Mutating an antibody against an Alkaliphilus YkuS family protein

A glutamate sits among the rings of a phenylalanine and two histidines on a helix near the C terminus of our target, a YkuS family protein from Alkaliphilus. This helix, the loop before it and an earlier helix form the site facing an antibody Fv.

The target sequence: MKKKVVVENTLEDVKNYYTKHGYNVNSLYFNDNINDINLDEYDAIVVNSINNLNIASNVKDSGKVVEAMGLAPHQVFEKMHERTRR

The starting antibody: VH: QVQLQQSGPGLVKPSQTLSLTCGISGDSIDTTYQYLNWLRQSPSRGLEWLGRTVSYGQWFNDYAVSMKSRITINPDTSRNQFSLQLNSVTPEDTAVYYCARLVYVYSSDGVTKTLVWGRGTLVTVSS VL: QSVLTQPPSASGTPGQRVTISCSGSSSNIGKYGVNWYQQVPGKPPKLLIYYSDERASGVSDRFSGSKSGTSASLAISGLQSEDEADYYCEAWDNSLDANVFGGGTKLTVL

In silico complex, binder last:
């Protein structure tokens, strides 16, 4: 595991949760381009919602994008987990 | 199928440590994708989530803020068990204590979320 | 003194549809998904609904959940005598940094 995540900057509760559990947390700021993220570097990319984002096919299909809307921080972690196969 | 077996003393004196154990049969405790919880239920306080542990590359613990100064949850992979320790108990800690295992079940039809509970252990804190 | 508010009781006759409400605030239900549990007397709680509207493994499609604003609802259609139980709602609360529960609703099947 890489123990690195990128989290939308406004999701403070999510950033704090991952930091508490030993992850290196990088912020995705309003003017950053999600499509510029080096997918191989991160376990997950956490955003509030994809509805207003212009996300490239390779990023969507990576399985690394996790939507946090409506989820508590521990549930975001569970959603990251659910996207991995057994 | 997975089952949980709880054990531990039913009577604890104030200021002592409450210790409970939950054994897992039917799966390994260190299997990724399972979340091992402790909860309790009392007439005065209702249902309360105390905390959890999970194996995901290493063991991660989450404790309720109200409990985290007193609580420890430990996995024991050699015995396929996980434990609860609650320090400095008072009569307000009297409750039925439950262990619970949250898992994801993967099949050809998709992913489902299953929560399996132990039977509960009544712990009375009294002098 | 539960953080989430549920009616203490509800009732219905076999075959009817009943709903159980759960009221919270912007720090819990207004922001996060709601779980619902069924507890038959003498047994531990059983997860019915998670993320507000998703059924747990093995749960009948007679059970459904929804949420709107700071309130959530559990609906049971085709009511059966075995549905007689206590029902609890639960959500995360970011101001308390904890999972919070309703006080429970005792459902009676008449």
């Amino acid at each position: 595991m890489k123990k690195k995540v990128v989290v939308e900057n406004t999701l403070e509760d999510v950033k704090n949760y991952y930091t508490k559990h030993g992850y290196n947390v990088n912020s995705l700021y309003f003017n950053d381009n999600i499509n510029d993220i080096n997918l191989d570097e991160y376990d997950a990319i956490v955003v509030n919602s994809i509805n207003n984002l212009n996300i490239a096919s390779n990023v969507k299909d990576s399985g690394k994008v996790v939507e946090a809307m409506g989820l508590a921080p521990h549930q975001v972690f569970e959603k990251m987990h659910e996207r991995t196969r057994r | 199928q997975v089952q949980l077996q709880q054990s531990g003393p039913g009577l604890v004196k104030p200021s002592q440590t409450l210790s409970l154990t939950c054994g897992i049969s039917g799966d390994s405790i260190d299997t990724t994708y399972q979340y091992l919880n402790w909860l309790r239920q009392s007439p005065s306080r209702g249902l309360e989530w105390l905390g959890r542990t999970v194996s995901y590359g290493q063991w991660f613990n989450d404790y309720a803020v109200s409990m985290k100064s007193r609580i420890t949850i430990n996995p024991d992979t050699s015995r396929n068990q996980f434990s609860l320790q609650l320090n400095s108990v008072t009569p307000e800690d009297t409750a039925v204590y439950y262990c619970a295992r949250l898992v994801y079940v993967y099949s050809s039809d998709g992913v489902t979320k299953t929560l399996v509970w132990g039977r509960g252990t009544l712990v009375t804190v009294s002098s | 003194q539960s953080v989430l508010t549920q009616p203490p009781s509800a009732s219905g006759t076999p075959g009817q549809r009943v709903t159980i409400s759960c009221s919270g605030s912007s720090s819990n239900i207004g922001k996060y998904g709601v779980n619902w549990y069924q507890q038959v007397p003498g047994k531990p709680p059983k997860l019915l609904i998670y993320y507000s509207d998703e059924r747990a493994s093995g749960v009948s499609d007679r059970f459904s959940g929804s949420k709107s604003g700071t309130s959530a609802s559990l609906a049971i259609s085709g009511l059966q005598s075995e549905d007689e139980a206590d029902y609890y709602c639960e959500a995360w609360d970011n101001s308390l940094d904890a999972n919070v529960f309703g006080g429970g609703t005792k459902l009676t099947v008449l």

All structures and binding outcomes here are computed estimates, and none has been measured. Numbering runs sequentially along each chain. Antibody residues are marked VH or VL, and unmarked residues are the target's.

1. Would VL Y32D leave the antibody binding any differently from the starting design? Yes, far more weakly, the prediction says. In CDR-L1, the tyrosine hydrogen-bonds to D13 and rests against L71 and A72. The variant has no reliable modelled pose, but aspartate plausibly repels D13 while offering the loop no ring. The starting design remains the current lead.

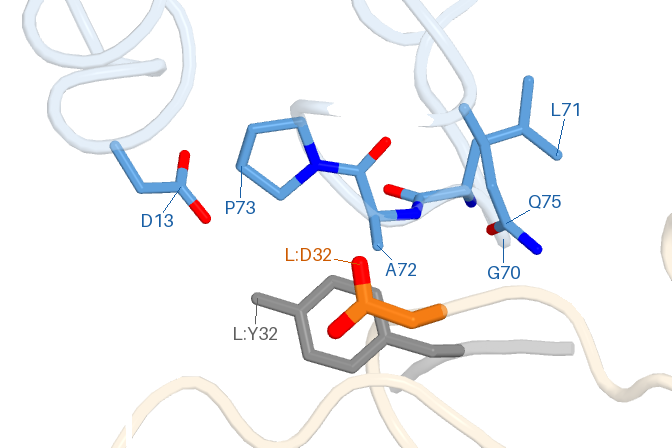
VL Y32D beside D13, L71 and A72, with the old side chain gray, the new one orange and target residues blue. Here and below, any dashes link polar atoms that lie close in one sampled model; the discussion ignores those that don't recur across predictions.

2. Does VL Y51N improve binding? Yes, predicted binding improves. This CDR-L2 tyrosine lies against L71, Q75 and K79, whereas asparagine makes no lasting contact. Elsewhere VH Y56 reaches E78, but hydrogen bonds from VH R52 to Y17 and VH Y104 to E78 disappear. The contacts do not readily explain the gain. The mutation is carried forward.

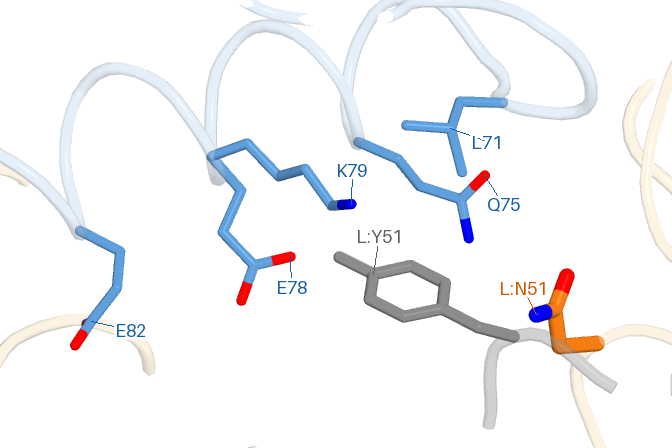
VL Y51N with target residues L71, Q75 and K79.

3. Is binding diminished in the VH F60T variant? Yes, it is predicted to fall sharply. The CDR-H2 phenylalanine touches both H21 and F77, spanning the two helices. Threonine stays against H21 and even hydrogen-bonds to it, but loses F77, and the salt bridge from VL D97 to K20 also goes. A small polar group apparently cannot replace the bridging ring, so phenylalanine stays.

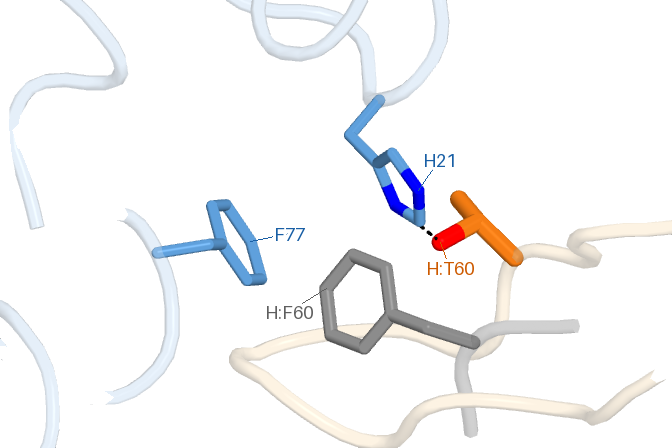
VH F60T with target residues H21 and F77.

4. Would VH Y33F bind any differently from the current lead? Yes, it is computed to bind more strongly. In CDR-H1, the tyrosine lies along H81, E82 and R85 and hydrogen-bonds to the H81 backbone. Phenylalanine gives up that bond, keeps those neighbours and adds E78. Without its hydroxyl, the ring may settle better along the helix. This variant becomes the current lead.

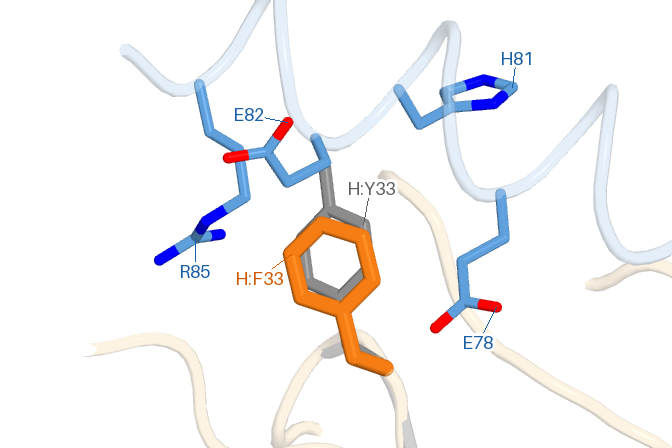
VH Y33F beside the target's E78, H81, E82 and R85.

5. Does VL Y32W improve binding? No, it makes predicted binding much worse. The tyrosine now covers L71, A72 and P73 while bonding to D13, and with tryptophan the antibody cannot be placed confidently. Aromatic character alone seems insufficient, perhaps because the bulkier indole cannot both fit the loop and reach D13. The mutation is dropped.

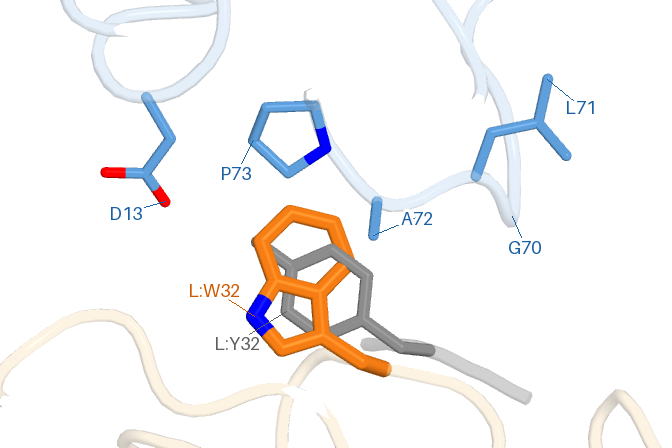
VL Y32W beside the target's D13 and its loop from G70 to P73.

6. Is binding diminished in the VH Y35A variant? No, as modelled it is essentially undiminished. This CDR-H1 tyrosine leans on H74 and E78, while alanine keeps no steady hold on the target. However, E78 gains a hydrogen bond from VH Y104 and a salt bridge from VH K113, which may compensate. With no clear gain, the current lead keeps its tyrosine.

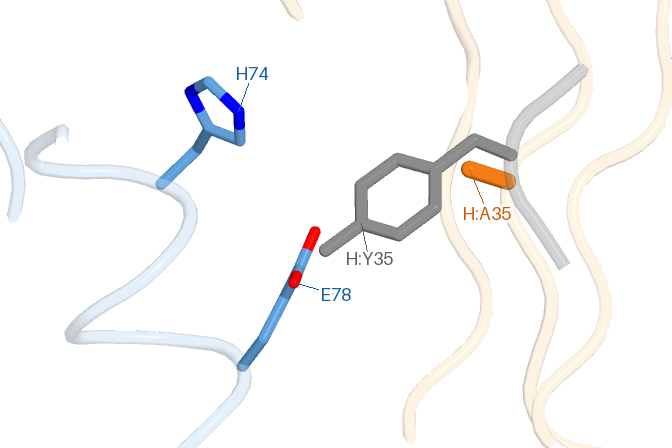
VH Y35A with target residues H74 and E78.

7. Would VL Y32Q change how well the antibody binds? Yes, it is expected to bind far more weakly, and no trustworthy pose emerges. Glutamine could in principle donate a hydrogen bond to D13, but it lacks the flat face that tyrosine lays on L71, A72 and P73. Since it is neutral, charge repulsion cannot be the whole story at this position. The current lead stands.

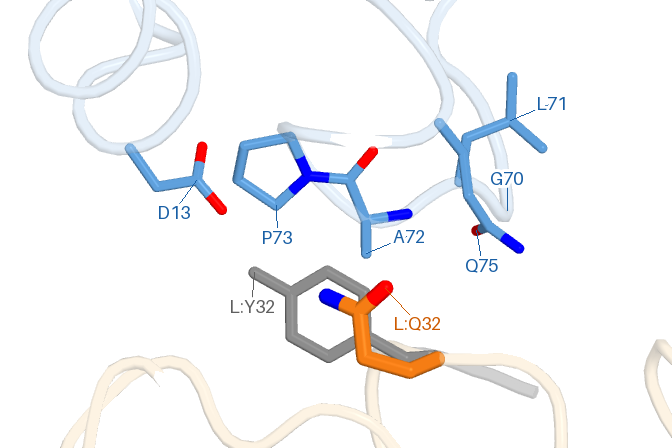
VL Y32Q near the target's D13, L71, A72 and P73.

8. Does VH Y104L improve binding? Yes, the computed binding is stronger. Both side chains at this CDR-H3 position press against E78, so the contacts leave the gain unexplained. One possibility is that the smaller leucine fits the glutamate's methylene groups more comfortably. The mutation joins VL Y51N and VH Y33F in the current lead.

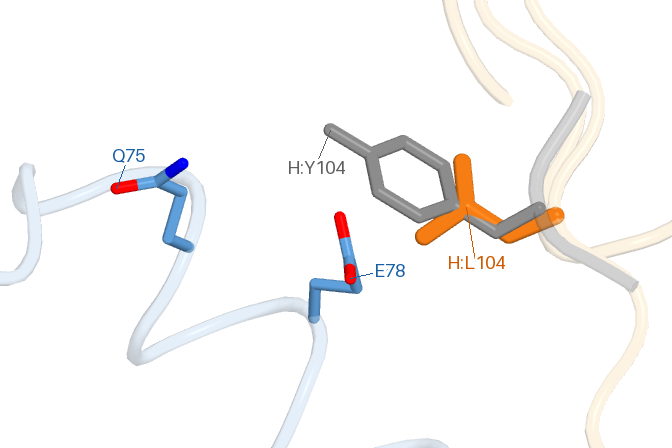
VH Y104L with target residues Q75 and E78.

9. Is binding diminished in the VH Y56G variant? Yes, greatly, according to the prediction. The CDR-H2 tyrosine sits against F77 and H81, whereas glycine only grazes M1, Y23 and H81. VH F33 also gains F77 at the expense of E82 and R85. Removing the ring probably leaves an aromatic patch poorly covered and may loosen the antibody loop. Tyrosine is retained.

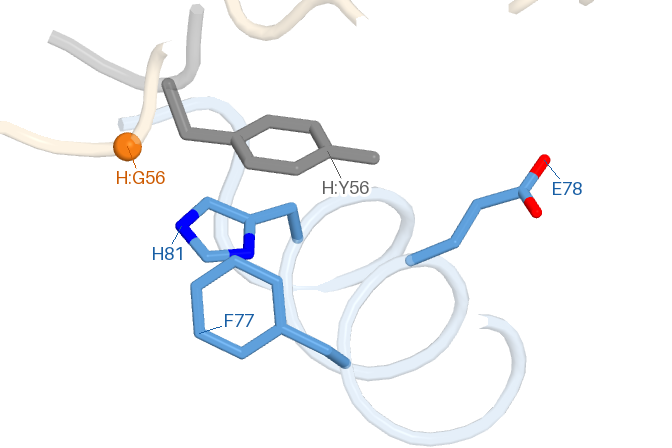
VH Y56G beside the target's F77, E78 and H81.

10. Would VH F33L bind any differently from the current lead? No, predicted binding is about the same. Leucine keeps E78 but gives up the ring's contacts with H81, E82 and R85. Those contacts may contribute little, and since tyrosine fares worse than phenylalanine, being nonpolar may matter more here than being aromatic. Phenylalanine stays.

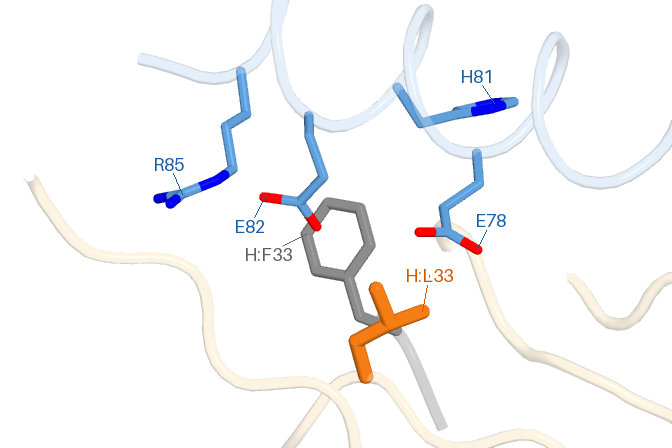
VH F33L with target residues E78, H81, E82 and R85.

11. Does VH Y106W improve binding? No, it makes modelled binding worse. This CDR-H3 tyrosine hydrogen-bonds to E78 and rests on E82. Tryptophan touches H81 and E82 but loses the bond, and a new salt bridge from VH K113 to E78 apparently does not make up for it. The variant is set aside.

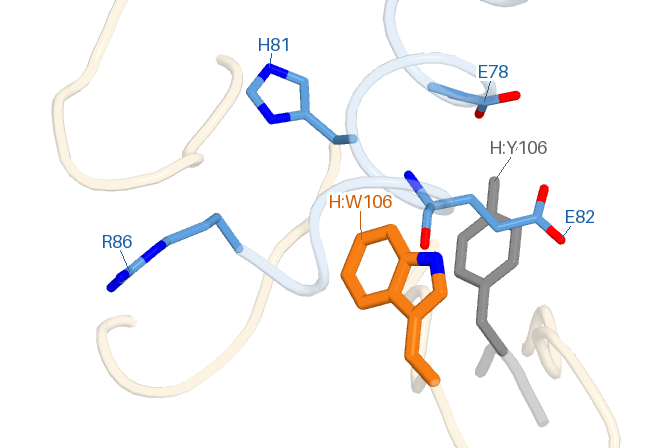
VH Y106W near the target's E78, H81 and E82, with the old antibody laid onto the new pose.

12. Is binding diminished in the VH Y106R variant? Yes, the predicted loss is large. Arginine might seem a natural partner for glutamates, yet it merely brushes H81 and E82 and does not replace the bond to E78. VH F60 also loses F77. A flexible charged chain, costly to strip of water, may be a poor substitute for a rigid ring. The current lead is unchanged.

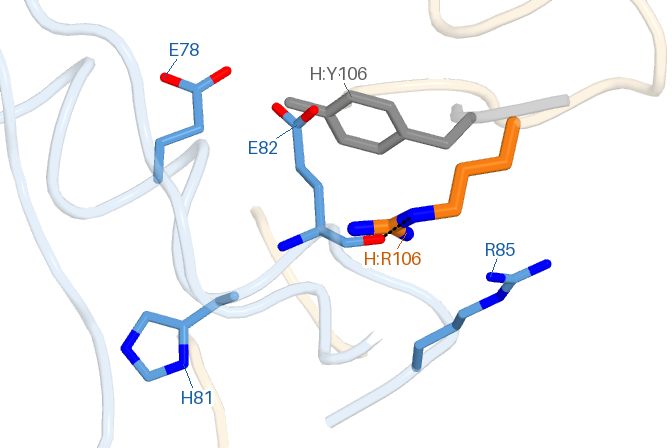
VH Y106R beside the target's E78, H81, E82 and R85.

13. Would VH Y106H leave binding any different? Yes, it is computed to be weaker. The antibody shifts on the target, and histidine lies against R85, with neither the bond to E78 nor the contact with E82. Together with tryptophan and arginine, this suggests that tyrosine's combination of ring and distant hydroxyl is what suits the spot. It stays in place.

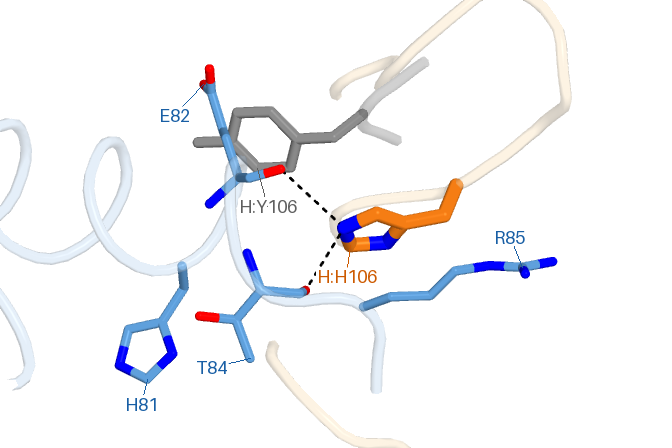
VH Y106H near the target's H81, E82 and R85, with the old antibody laid onto the new pose.

14. Does VL Y32Q improve binding now that VH L104 is present? No, predicted binding is again much worse. Tyrosine's contacts with D13, L71, A72 and P73 give way to a complex with no dependable pose. The change in CDR-H3 does not seem to relieve the need for this ring, and the mutation is not kept.

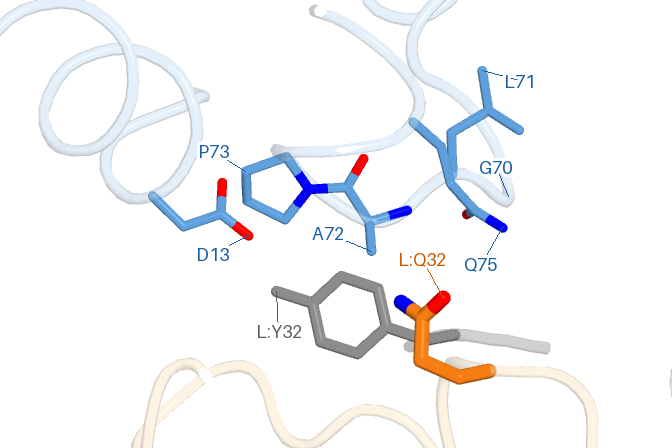
VL Y32Q with target residues D13, L71, A72 and P73.

15. Is binding diminished in the VH Y35T variant? Yes, it is predicted to weaken. Threonine holds neither H74 nor E78, the antibody shifts, and VH R52 loses its hydrogen bond to H74. Why, then, is alanine tolerated in variant 6? The tyrosine now also hydrogen-bonds to E78 and may matter more, although threonine's branched shape could equally be responsible. The current lead keeps tyrosine.

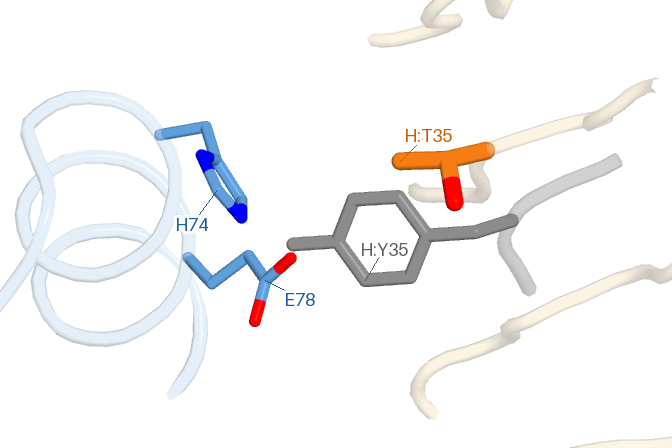
VH Y35T beside the target's H74 and E78.

The best design overall is variant 8, carrying VL Y51N, VH Y33F and VH Y104L. Its interface is modelled with confidence, and it is predicted to bind far better than the starting antibody.

Its sequence: VH: QVQLQQSGPGLVKPSQTLSLTCGISGDSIDTTFQYLNWLRQSPSRGLEWLGRTVSYGQWFNDYAVSMKSRITINPDTSRNQFSLQLNSVTPEDTAVYYCARLVLVYSSDGVTKTLVWGRGTLVTVSS VL: QSVLTQPPSASGTPGQRVTISCSGSSSNIGKYGVNWYQQVPGKPPKLLIYNSDERASGVSDRFSGSKSGTSASLAISGLQSEDEADYYCEAWDNSLDANVFGGGTKLTVL

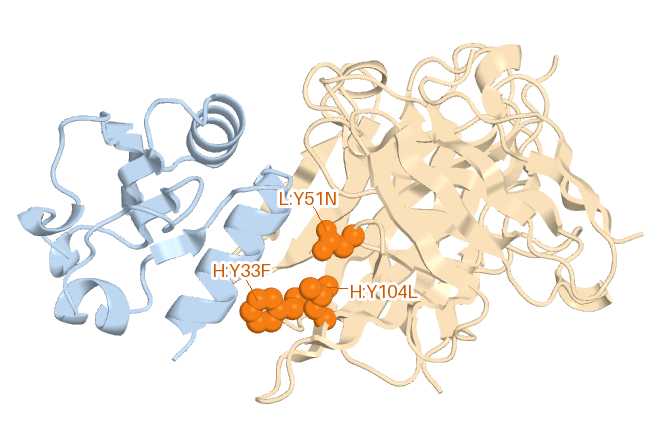
The final complex, with the target pale blue, the antibody pale orange and the side chains of VL N51, VH F33 and VH L104 as orange spheres.

So what does this target want? The predictions favor tyrosine at VL 32, covering L71 to P73 while bonding to D13, and aromatic rings at VH 56 and VH 60, spanning H81, F77 and H21. Around E78, they favor hydrogen-bonding tyrosines at VH 106 and, less consistently, VH 35, alongside nonpolar residues: phenylalanine or leucine at VH 33 and leucine at VH 104. At VL 51 they prefer asparagine to tyrosine, despite its lack of steady contact. They argue against shrinking the rings that meet F77, enlarging the tyrosines at VL 32 or VH 106 to tryptophan, or trading either for a charged or smaller polar residue.